Client: The target is the N-acetyltransferase domain of mouse N-alpha-acetyltransferase 11, and the binder is a 71-residue minibinder.

Target sequence: MNIRNARPDDLMNMQHCNLLCLPENYQMKYYFYHGLSWPQLSYIAEDEDGKIVGYVLAKMEEDPDDVPHGHITSLAVKRSHRRLGLAQKLMDQASRAMIENFGAKYVSLHVRKSNRAALHLYSNTLNFQVSEVEPKYYADGEDAYAMKRDLS

Starting binder: RRFAAYLEELFNAIDNGDREGFRAFMRRFLEALMNDDEDDEDEEEDFRAFLAVLRRYERVFGIDFPAFFRR

Predicted structure:
């Protein structure tokens, strides 16, 4: 099992991994946008055959009224490879890269209020805290928890 | 198609050895990509062609693409 920085050749396979892991899809343009705009911030987990079994897709937020901070756009681990600490390893690599390359002070993400498994993962394993509830954040009208993790 | 036009501009920058022009146009391309609402943006064939541009860039300029955006 190997964690490494994503390369352009990995971006299409990251979408394929997401399609097998989650019901929600990101358009291919989002993978290329993130991976080429912030190439330091996306990571993959690959098995011994070089197949992607998980990834993190991240960016820096451009808000001149705030300190530098990052955002986790997508974090996915194949069901067959869960409970191996891969989500934590991927998050740690992305977070370290945010600090080292961009001076990030915190990282944020959004999670569906109904996604109890993800909420548990972010709160209890990855040390995120709910910062606010954003009403009707998702296209189907579901609210999101906005969550943050201090990087200082 | 707009995707094909963007790729042609990137190819031209590579063919001219114009590394700074490629970088500048890539930024504009990525911004235009995110602002374009056309439904055919998700065609796998288009993104495979884009990967070919990125591989050509690496061959011509001799650097790994992630290193290109670092200083």
């Amino acid at each position: 099992m190997n964690i490494r920085n994503a390369r352009p050749d990995d971006l299409m396979n990251m979408q394929h991994c997401n399609l097998l892991c989650l019901p929600e899809n990101y358009q291919m343009k989002y993978y290329f946008y993130h991976g080429l705009s912030w190439p330091q911030l996306s990571y993959i987990a690959e098995d011994e055959d070089g197949k992607i079994v998980g990834y993190v897709l991240a960016k820096m937020e451009e808000d001149p009224d705030d300190v530098p901070h990052g955002h986790i756009t997508s974090l996915a681990v194949k069901r067959s490879h869960r409970r191996l600490g891969l989500a934590q390893k991927l998050m740690d690599q992305a977070s370290r890269a945010m600090i080292e390359n961009f001076g990030a002070k915190y990282v944020s993400l959004h999670v569906r209020k109904s996604n109890r498994a993800a909420l548990h993962l972010y709160s209890n394993t990855l040390n995120f805290q709910v910062s606010e509830v954003e009403p009707k954040y998702y296209a189907d009208g579901e609210d999101a928890y906005a969550m943050k993790r201090d990087l200082s | 198609r707009r995707f094909a036009a963007y790729l042609e501009e990137l190819f031209n920058a590579i063919d001219n050895g114009d590394r700074e022009g490629f970088r500048a146009f890539m930024r504009r391309f990525l911004e235009a990509l995110m602002n374009d609402d056309e439904d055919d943006e998700d065609e796998e064939e288009d993104f495979r062609a884009f990967l070919a541009v990125l591989r050509r860039y690496e061959r011509v300029f001799g650097i790994d693409f992630p290193a290109f955006f670092r200083r």

Where do they meet?

Consultant: On a mostly helical site, where target P8, M12, M28, F32, Y33, L36 and P39 offer nonpolar surface alongside the charged D9 and K29. Binder helices 2, 3 and 4 cover it. Every structure and outcome here is computed, and none is measured.

Client: What does A49->E do in the binder's helix 3?

Consultant: Its predicted effect is strongly negative. A49 has no stable contact with the target, yet the variant cannot be placed reliably, so contacts don't explain the loss. The starting design remains the current lead.

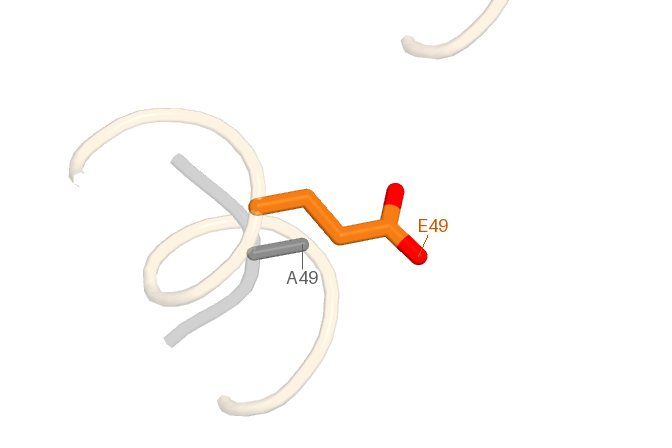
A49->E, with no target residue near enough to draw; close-ups show old side chains gray, new ones orange and target residues blue. The close-ups each come from a single predicted structure, whose polar contacts are dashed; only those that persist from model to model count as bonds in the text.

Client: And D39->E, E43->M and F47->L together?

Consultant: They are expected to enhance affinity, and this variant becomes the current lead. In the loop, the longer E39 reaches target Q27 and hydrogen-bonds to it, where D39 had no steady partner. In helix 3, M43 grazes target K29, while L47 keeps target M28 and F32 but gives up M12 and K29. No single mutation can take the credit.

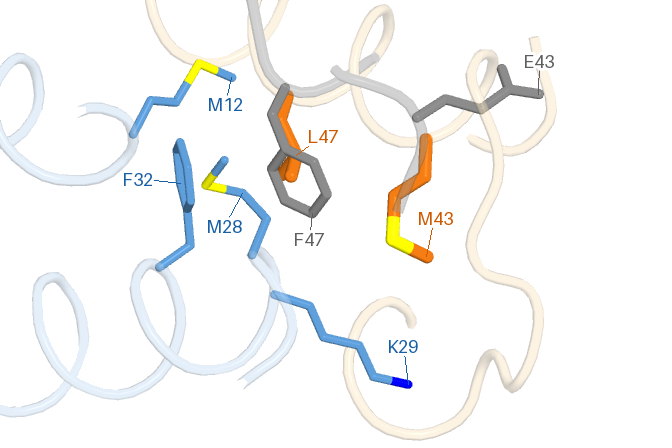
F47->L and E43->M beside target M12, M28, K29 and F32.

Client: What about D36->N, D37->M and E39->M in that loop?

Consultant: The calculation strongly disfavors them. The loop had hydrogen bonds to target K29 and Q27, and now no dependable binding mode emerges. Removing so much negative charge near a lysine may be responsible.

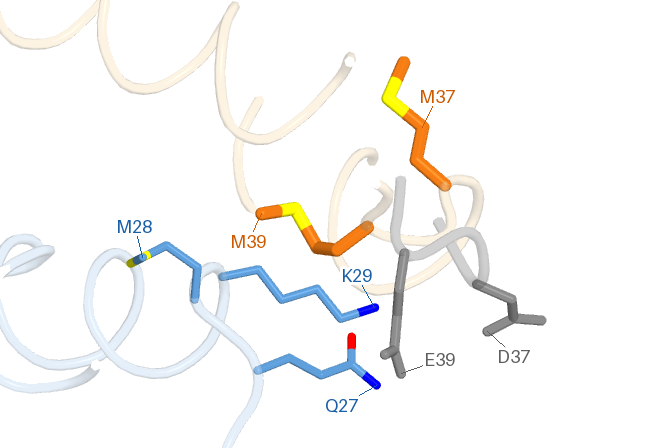
E39->M and D37->M, overlaid on the earlier pose, with target Q27, M28 and K29.

Client: L33->F, in helix 2?

Consultant: It is predicted to be highly deleterious. L33 rests against target K29, and with phenylalanine the binder's position becomes uncertain. The rigid ring may not fit there.

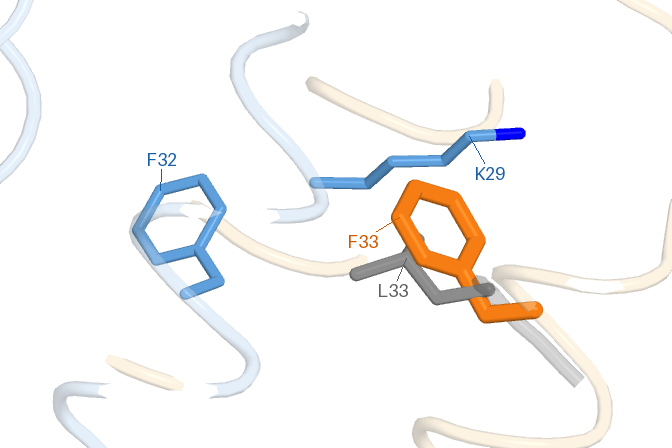
L33->F near target K29 and F32.

Client: How does the loop mutation D64->E fare?

Consultant: It is predicted to be neutral and isn't kept. Binder positions 64 and 58 lose their salt bridges to target R7, while binder P66 gains contact with target P39. Those bridges seem dispensable.

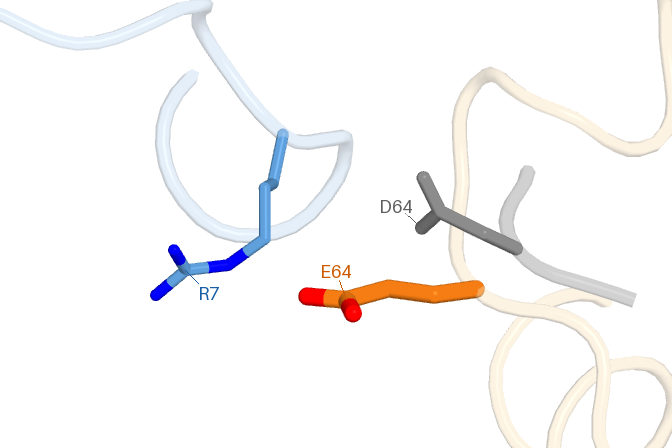
D64->E beside target R7.

Client: And R55->A, in helix 3?

Consultant: That is expected to reduce affinity sharply. R55 pairs with target D9, which alanine cannot do, and the variant finds no convincing placement. This charge pair probably anchors the helix.

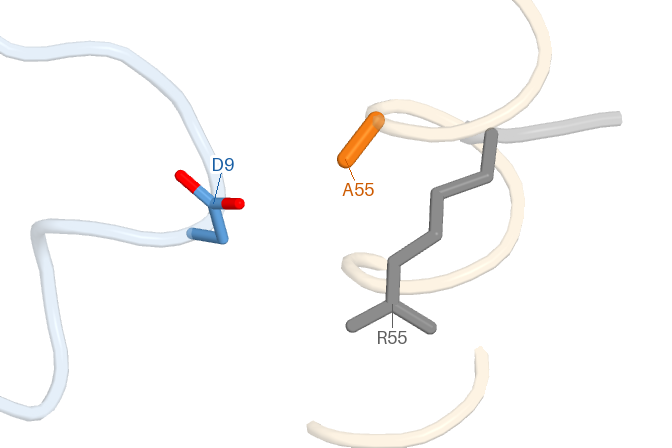
R55->A opposite target D9.

Client: What happens with L47->I?

Consultant: The predicted effect is strongly negative. Leucine lies against target M28 and F32, whereas its isomer yields no trustworthy complex. Branching next to the backbone may spoil the fit or strain the helix.

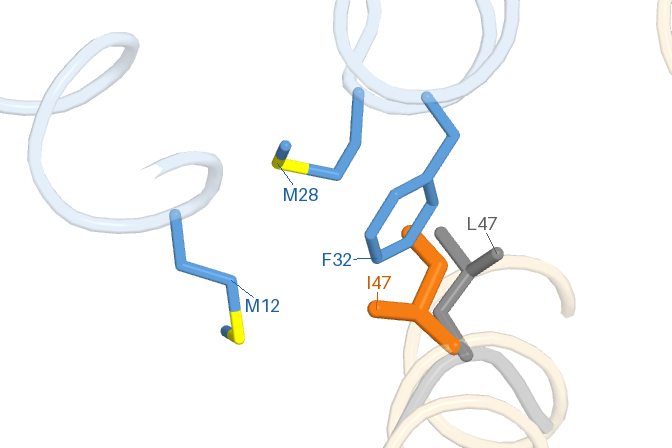
L47->I with target M12, M28 and F32.

Client: F65->Y in helix 4, with R70->A just beyond it?

Consultant: The pair is predicted to be neutral, so the current lead stands. Tyrosine preserves the ring's packing against target P8 and L36, and position 70 only brushes target Q40 either way.

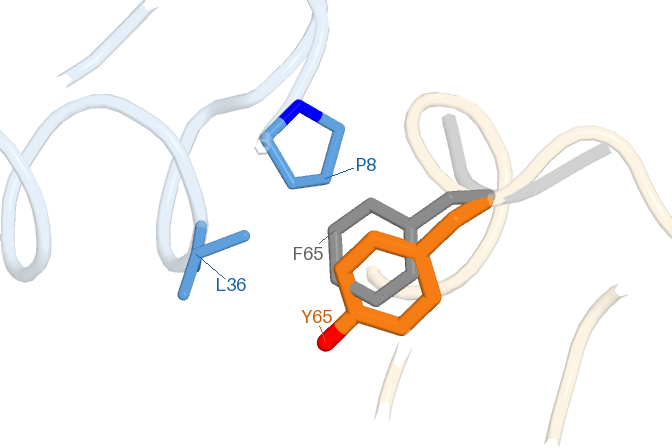
F65->Y beside target P8 and L36.

Client: What about F50->L, in helix 3?

Consultant: The calculation favors it, and it joins the current lead. Both side chains touch target F32 and L36, so the contacts don't show why. The smaller, more flexible leucine may settle there more easily.

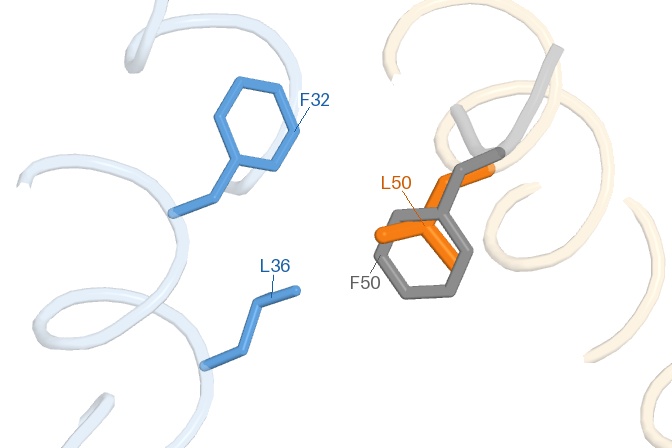
F50->L with target F32 and L36.

Client: And E44->Y, on the same helix?

Consultant: It is predicted to be beneficial and is carried forward. Glutamate only skimmed target M12, while tyrosine lies against target M28. An aromatic ring plausibly suits this methionine patch better than a carboxylate, which prefers water.

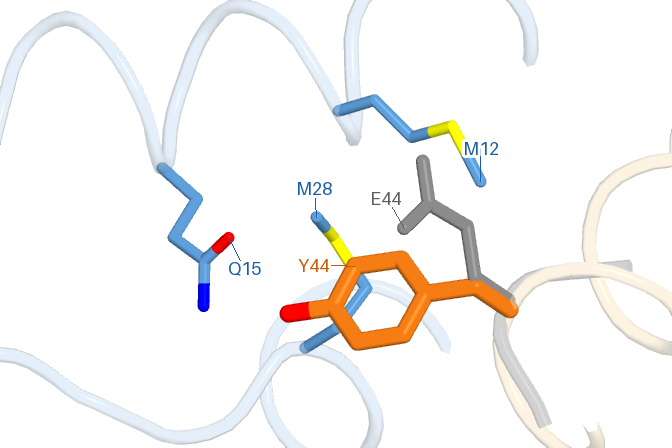
E44->Y near target M12, Q15 and M28.

Client: How about M34->Q, D37->T and E39->S?

Consultant: Together they are expected to reduce affinity. M34, in helix 2, spans target K29, Y30 and Y33; glutamine retains only Y33, though it adds a hydrogen bond there. The short S39 loses glutamate's hold on target Q27 and M28. New contacts with target K29, including a salt bridge from binder D36, apparently don't compensate.

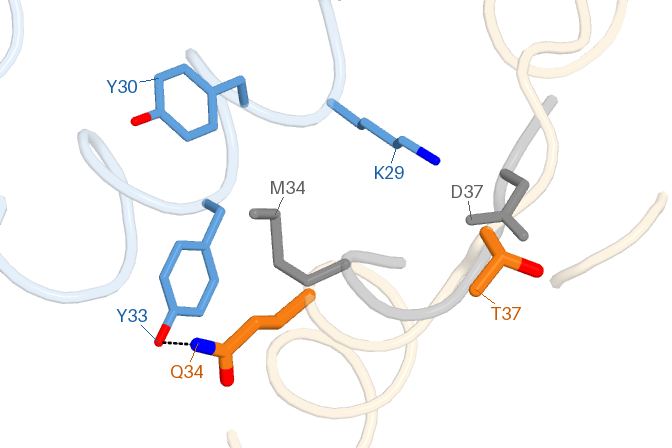
M34->Q and D37->T with target K29, Y30 and Y33.

Client: Y44->M combined with L47->Y?

Consultant: The predicted effect is neutral, and neither is adopted. Position 44 shifts from target M28 to M12. Y47 keeps leucine's partners and adds target M12 and K29, hydrogen-bonding to the latter's backbone. Broader contact need not raise predicted affinity, though the mutations may offset each other.

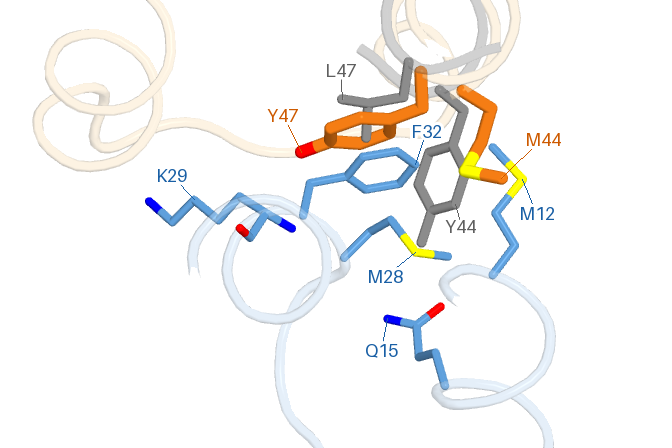
L47->Y and Y44->M among target M12, M28, K29 and F32.

Client: What if F65->Y comes with F69->L?

Consultant: The predicted effect is positive, making this the current lead. Helix 4's contacts shift: Y65 now only grazes target L36, L69 keeps target P39, and binder P66 settles against target P8 and P39. F65->Y was in a neutral pair earlier, which hints at a role for F69->L, but no variant isolates it.

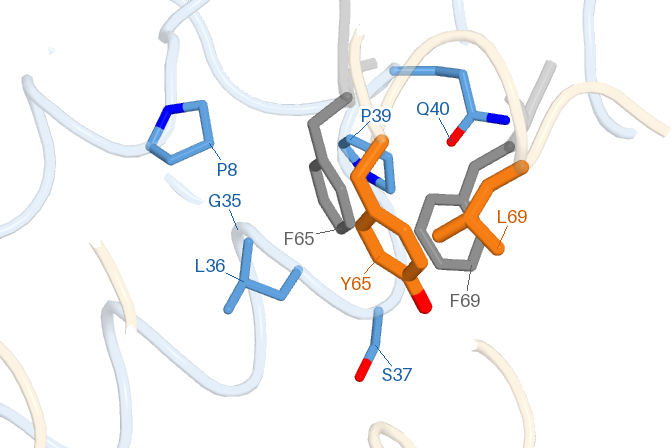
F69->L and F65->Y near target P8, L36, P39 and Q40.

Client: What do D36->V, L51->V and P66->R do?

Consultant: They are disfavored by the calculation. V36 retains the backbone hydrogen bond to target K29. V51, in helix 3, adds target D9 to its partners P8 and F32, and R66 trades target P8 for a hydrogen bond to N5. This variant alone cannot apportion the loss.

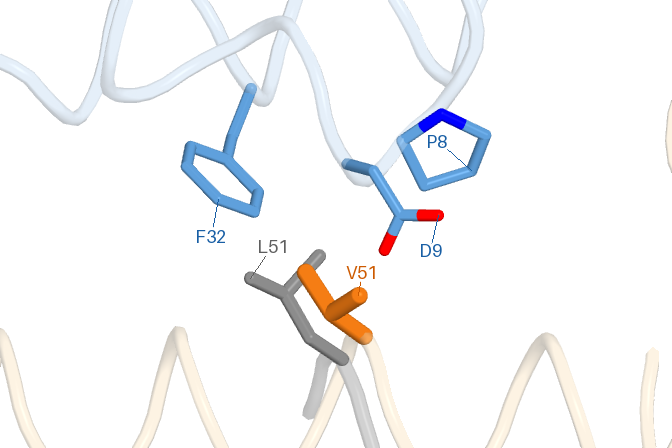
L51->V with target P8, D9 and F32.

Client: P66->R by itself?

Consultant: It is predicted to be deleterious. Arginine keeps target P39 and hydrogen-bonds to target N5, but leaves target P8 and brings its positive charge near target R7. Lost packing and repulsion may contribute in this setting.

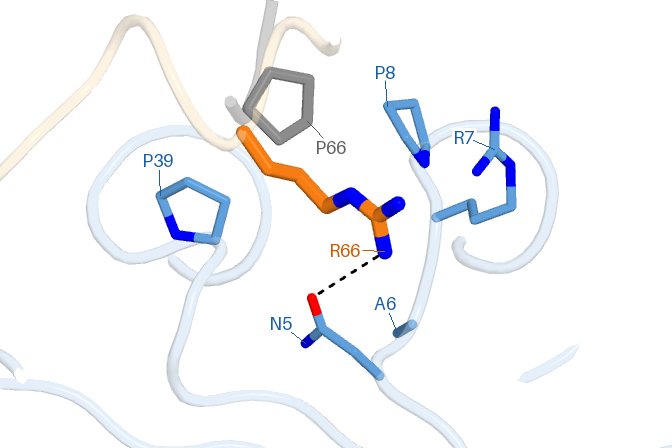
P66->R beside target N5, R7, P8 and P39.

Client: And just D36->V with L51->V?

Consultant: That pair is expected to reduce affinity too. The backbone bond to target K29 persists, V51 again meets target D9, and binder P66 slips off target P8, despite contacts gained elsewhere.

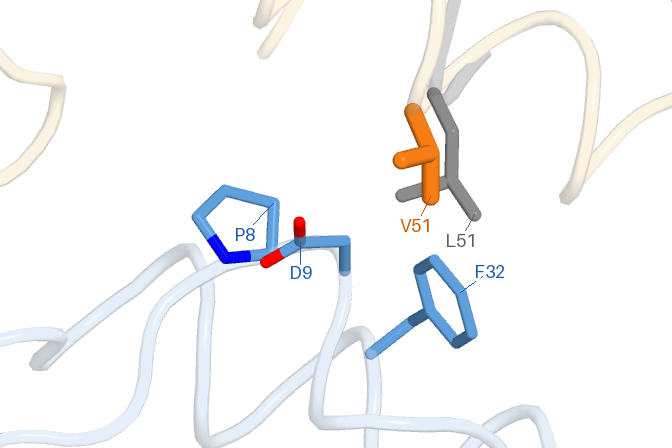
L51->V facing target P8, D9 and F32.

Client: What about D36->V, L54->I and P66->R?

Consultant: The calculation neither favors nor disfavors them, and the current lead stays. I54, in helix 3, covers target P8 and L36 as leucine did. R66 is still near target R7's charge but now also packs against that residue, and binder Y65 hydrogen-bonds to target L36's backbone. Such gains may offset the cost of P66->R.

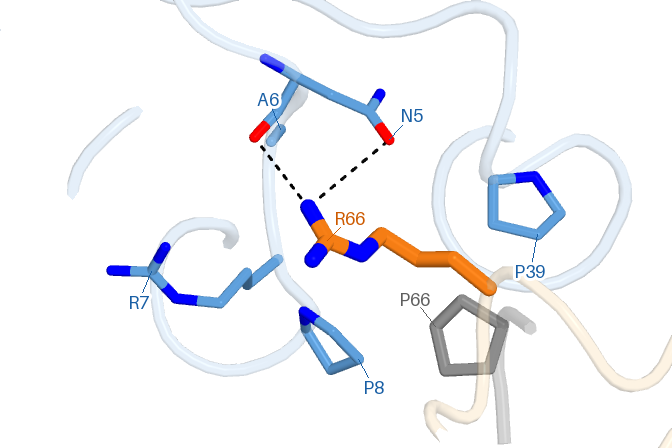
P66->R with target N5, R7, P8 and P39.

Client: L51->V alone?

Consultant: Its predicted effect is negative. Valine keeps target F32 but exchanges target P8 for D9. Every variant carrying V51 is disfavored, even with target P8 still in contact, which suggests that the short, branched side chain fills this space less well.

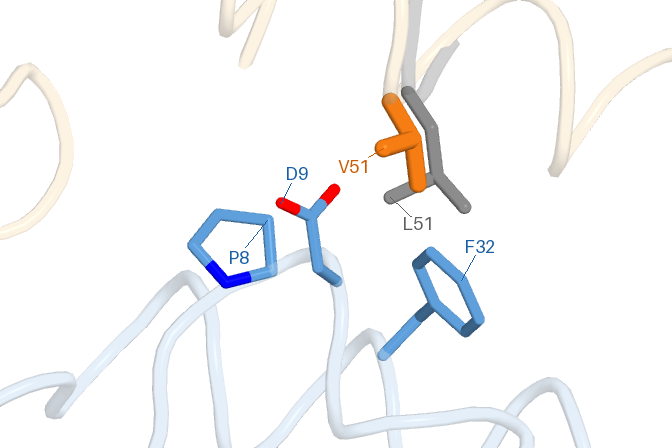
L51->V near target P8, D9 and F32.

Client: And D36->V alone?

Consultant: It is predicted to be neutral and isn't kept. The hydrogen bond to target K29 uses the binder's backbone, so valine still makes it, and binder D37 gains a backbone bond to target Q27. This points to L51->V as the liability in their pairing.

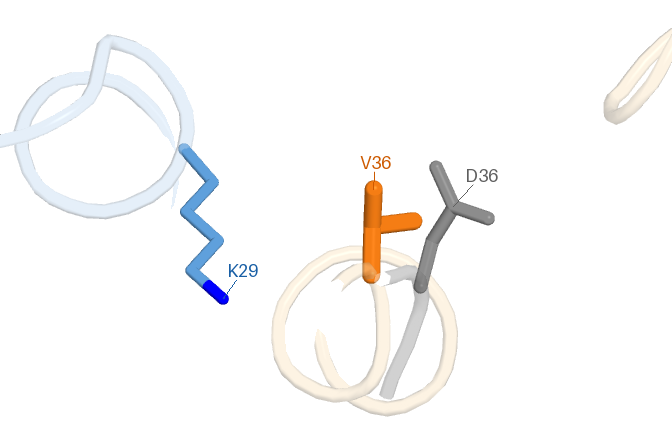
D36->V beside target K29.

Client: Which design comes out best overall?

Consultant: The one carrying D39->E, E43->M, E44->Y, F47->L, F50->L, F65->Y and F69->L. The calculation strongly favors it over the start and models its interface with confidence.

Final binder: RRFAAYLEELFNAIDNGDREGFRAFMRRFLEALMNDDEEDEDMYEDLRALLAVLRRYERVFGIDYPAFLRR

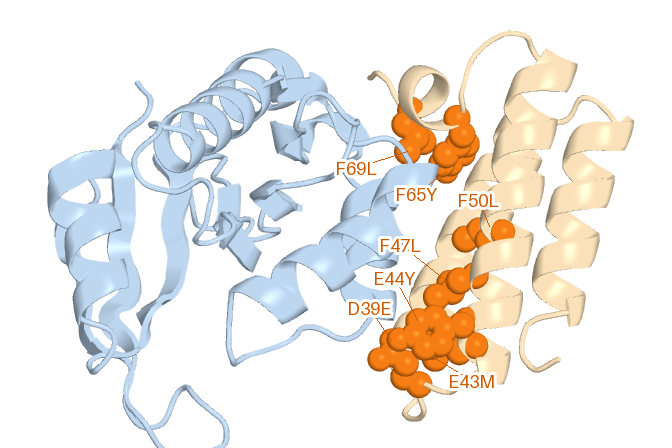
The whole final complex, with the target pale blue, the binder pale orange and side chains that differ from the start as orange spheres.

Client: So what does this target want from a binder?

Consultant: The predictions favor a well-fitted nonpolar face. Binder L47, L50, L51 and L54 cover target P8, M28, F32 and L36, with an aromatic ring at binder position 44 against target M28. Binder L30, L33 and M34 cover the stretch from target K29 to L36, while binder P66 and L69 meet target P39. For polar support, they favor binder R55 opposite target D9, and a loop with E39 reaching target Q27 and M28 and the backbone of position 36 bonding to target K29.

They disfavor isoleucine at binder position 47, valine at 51, phenylalanine at 33, glutamate at 49, alanine at 55 and, on its own, arginine at 66. Variants that strip several acidic residues from the loop are disfavored too. Side-chain shape appears to matter as much as hydrophobicity.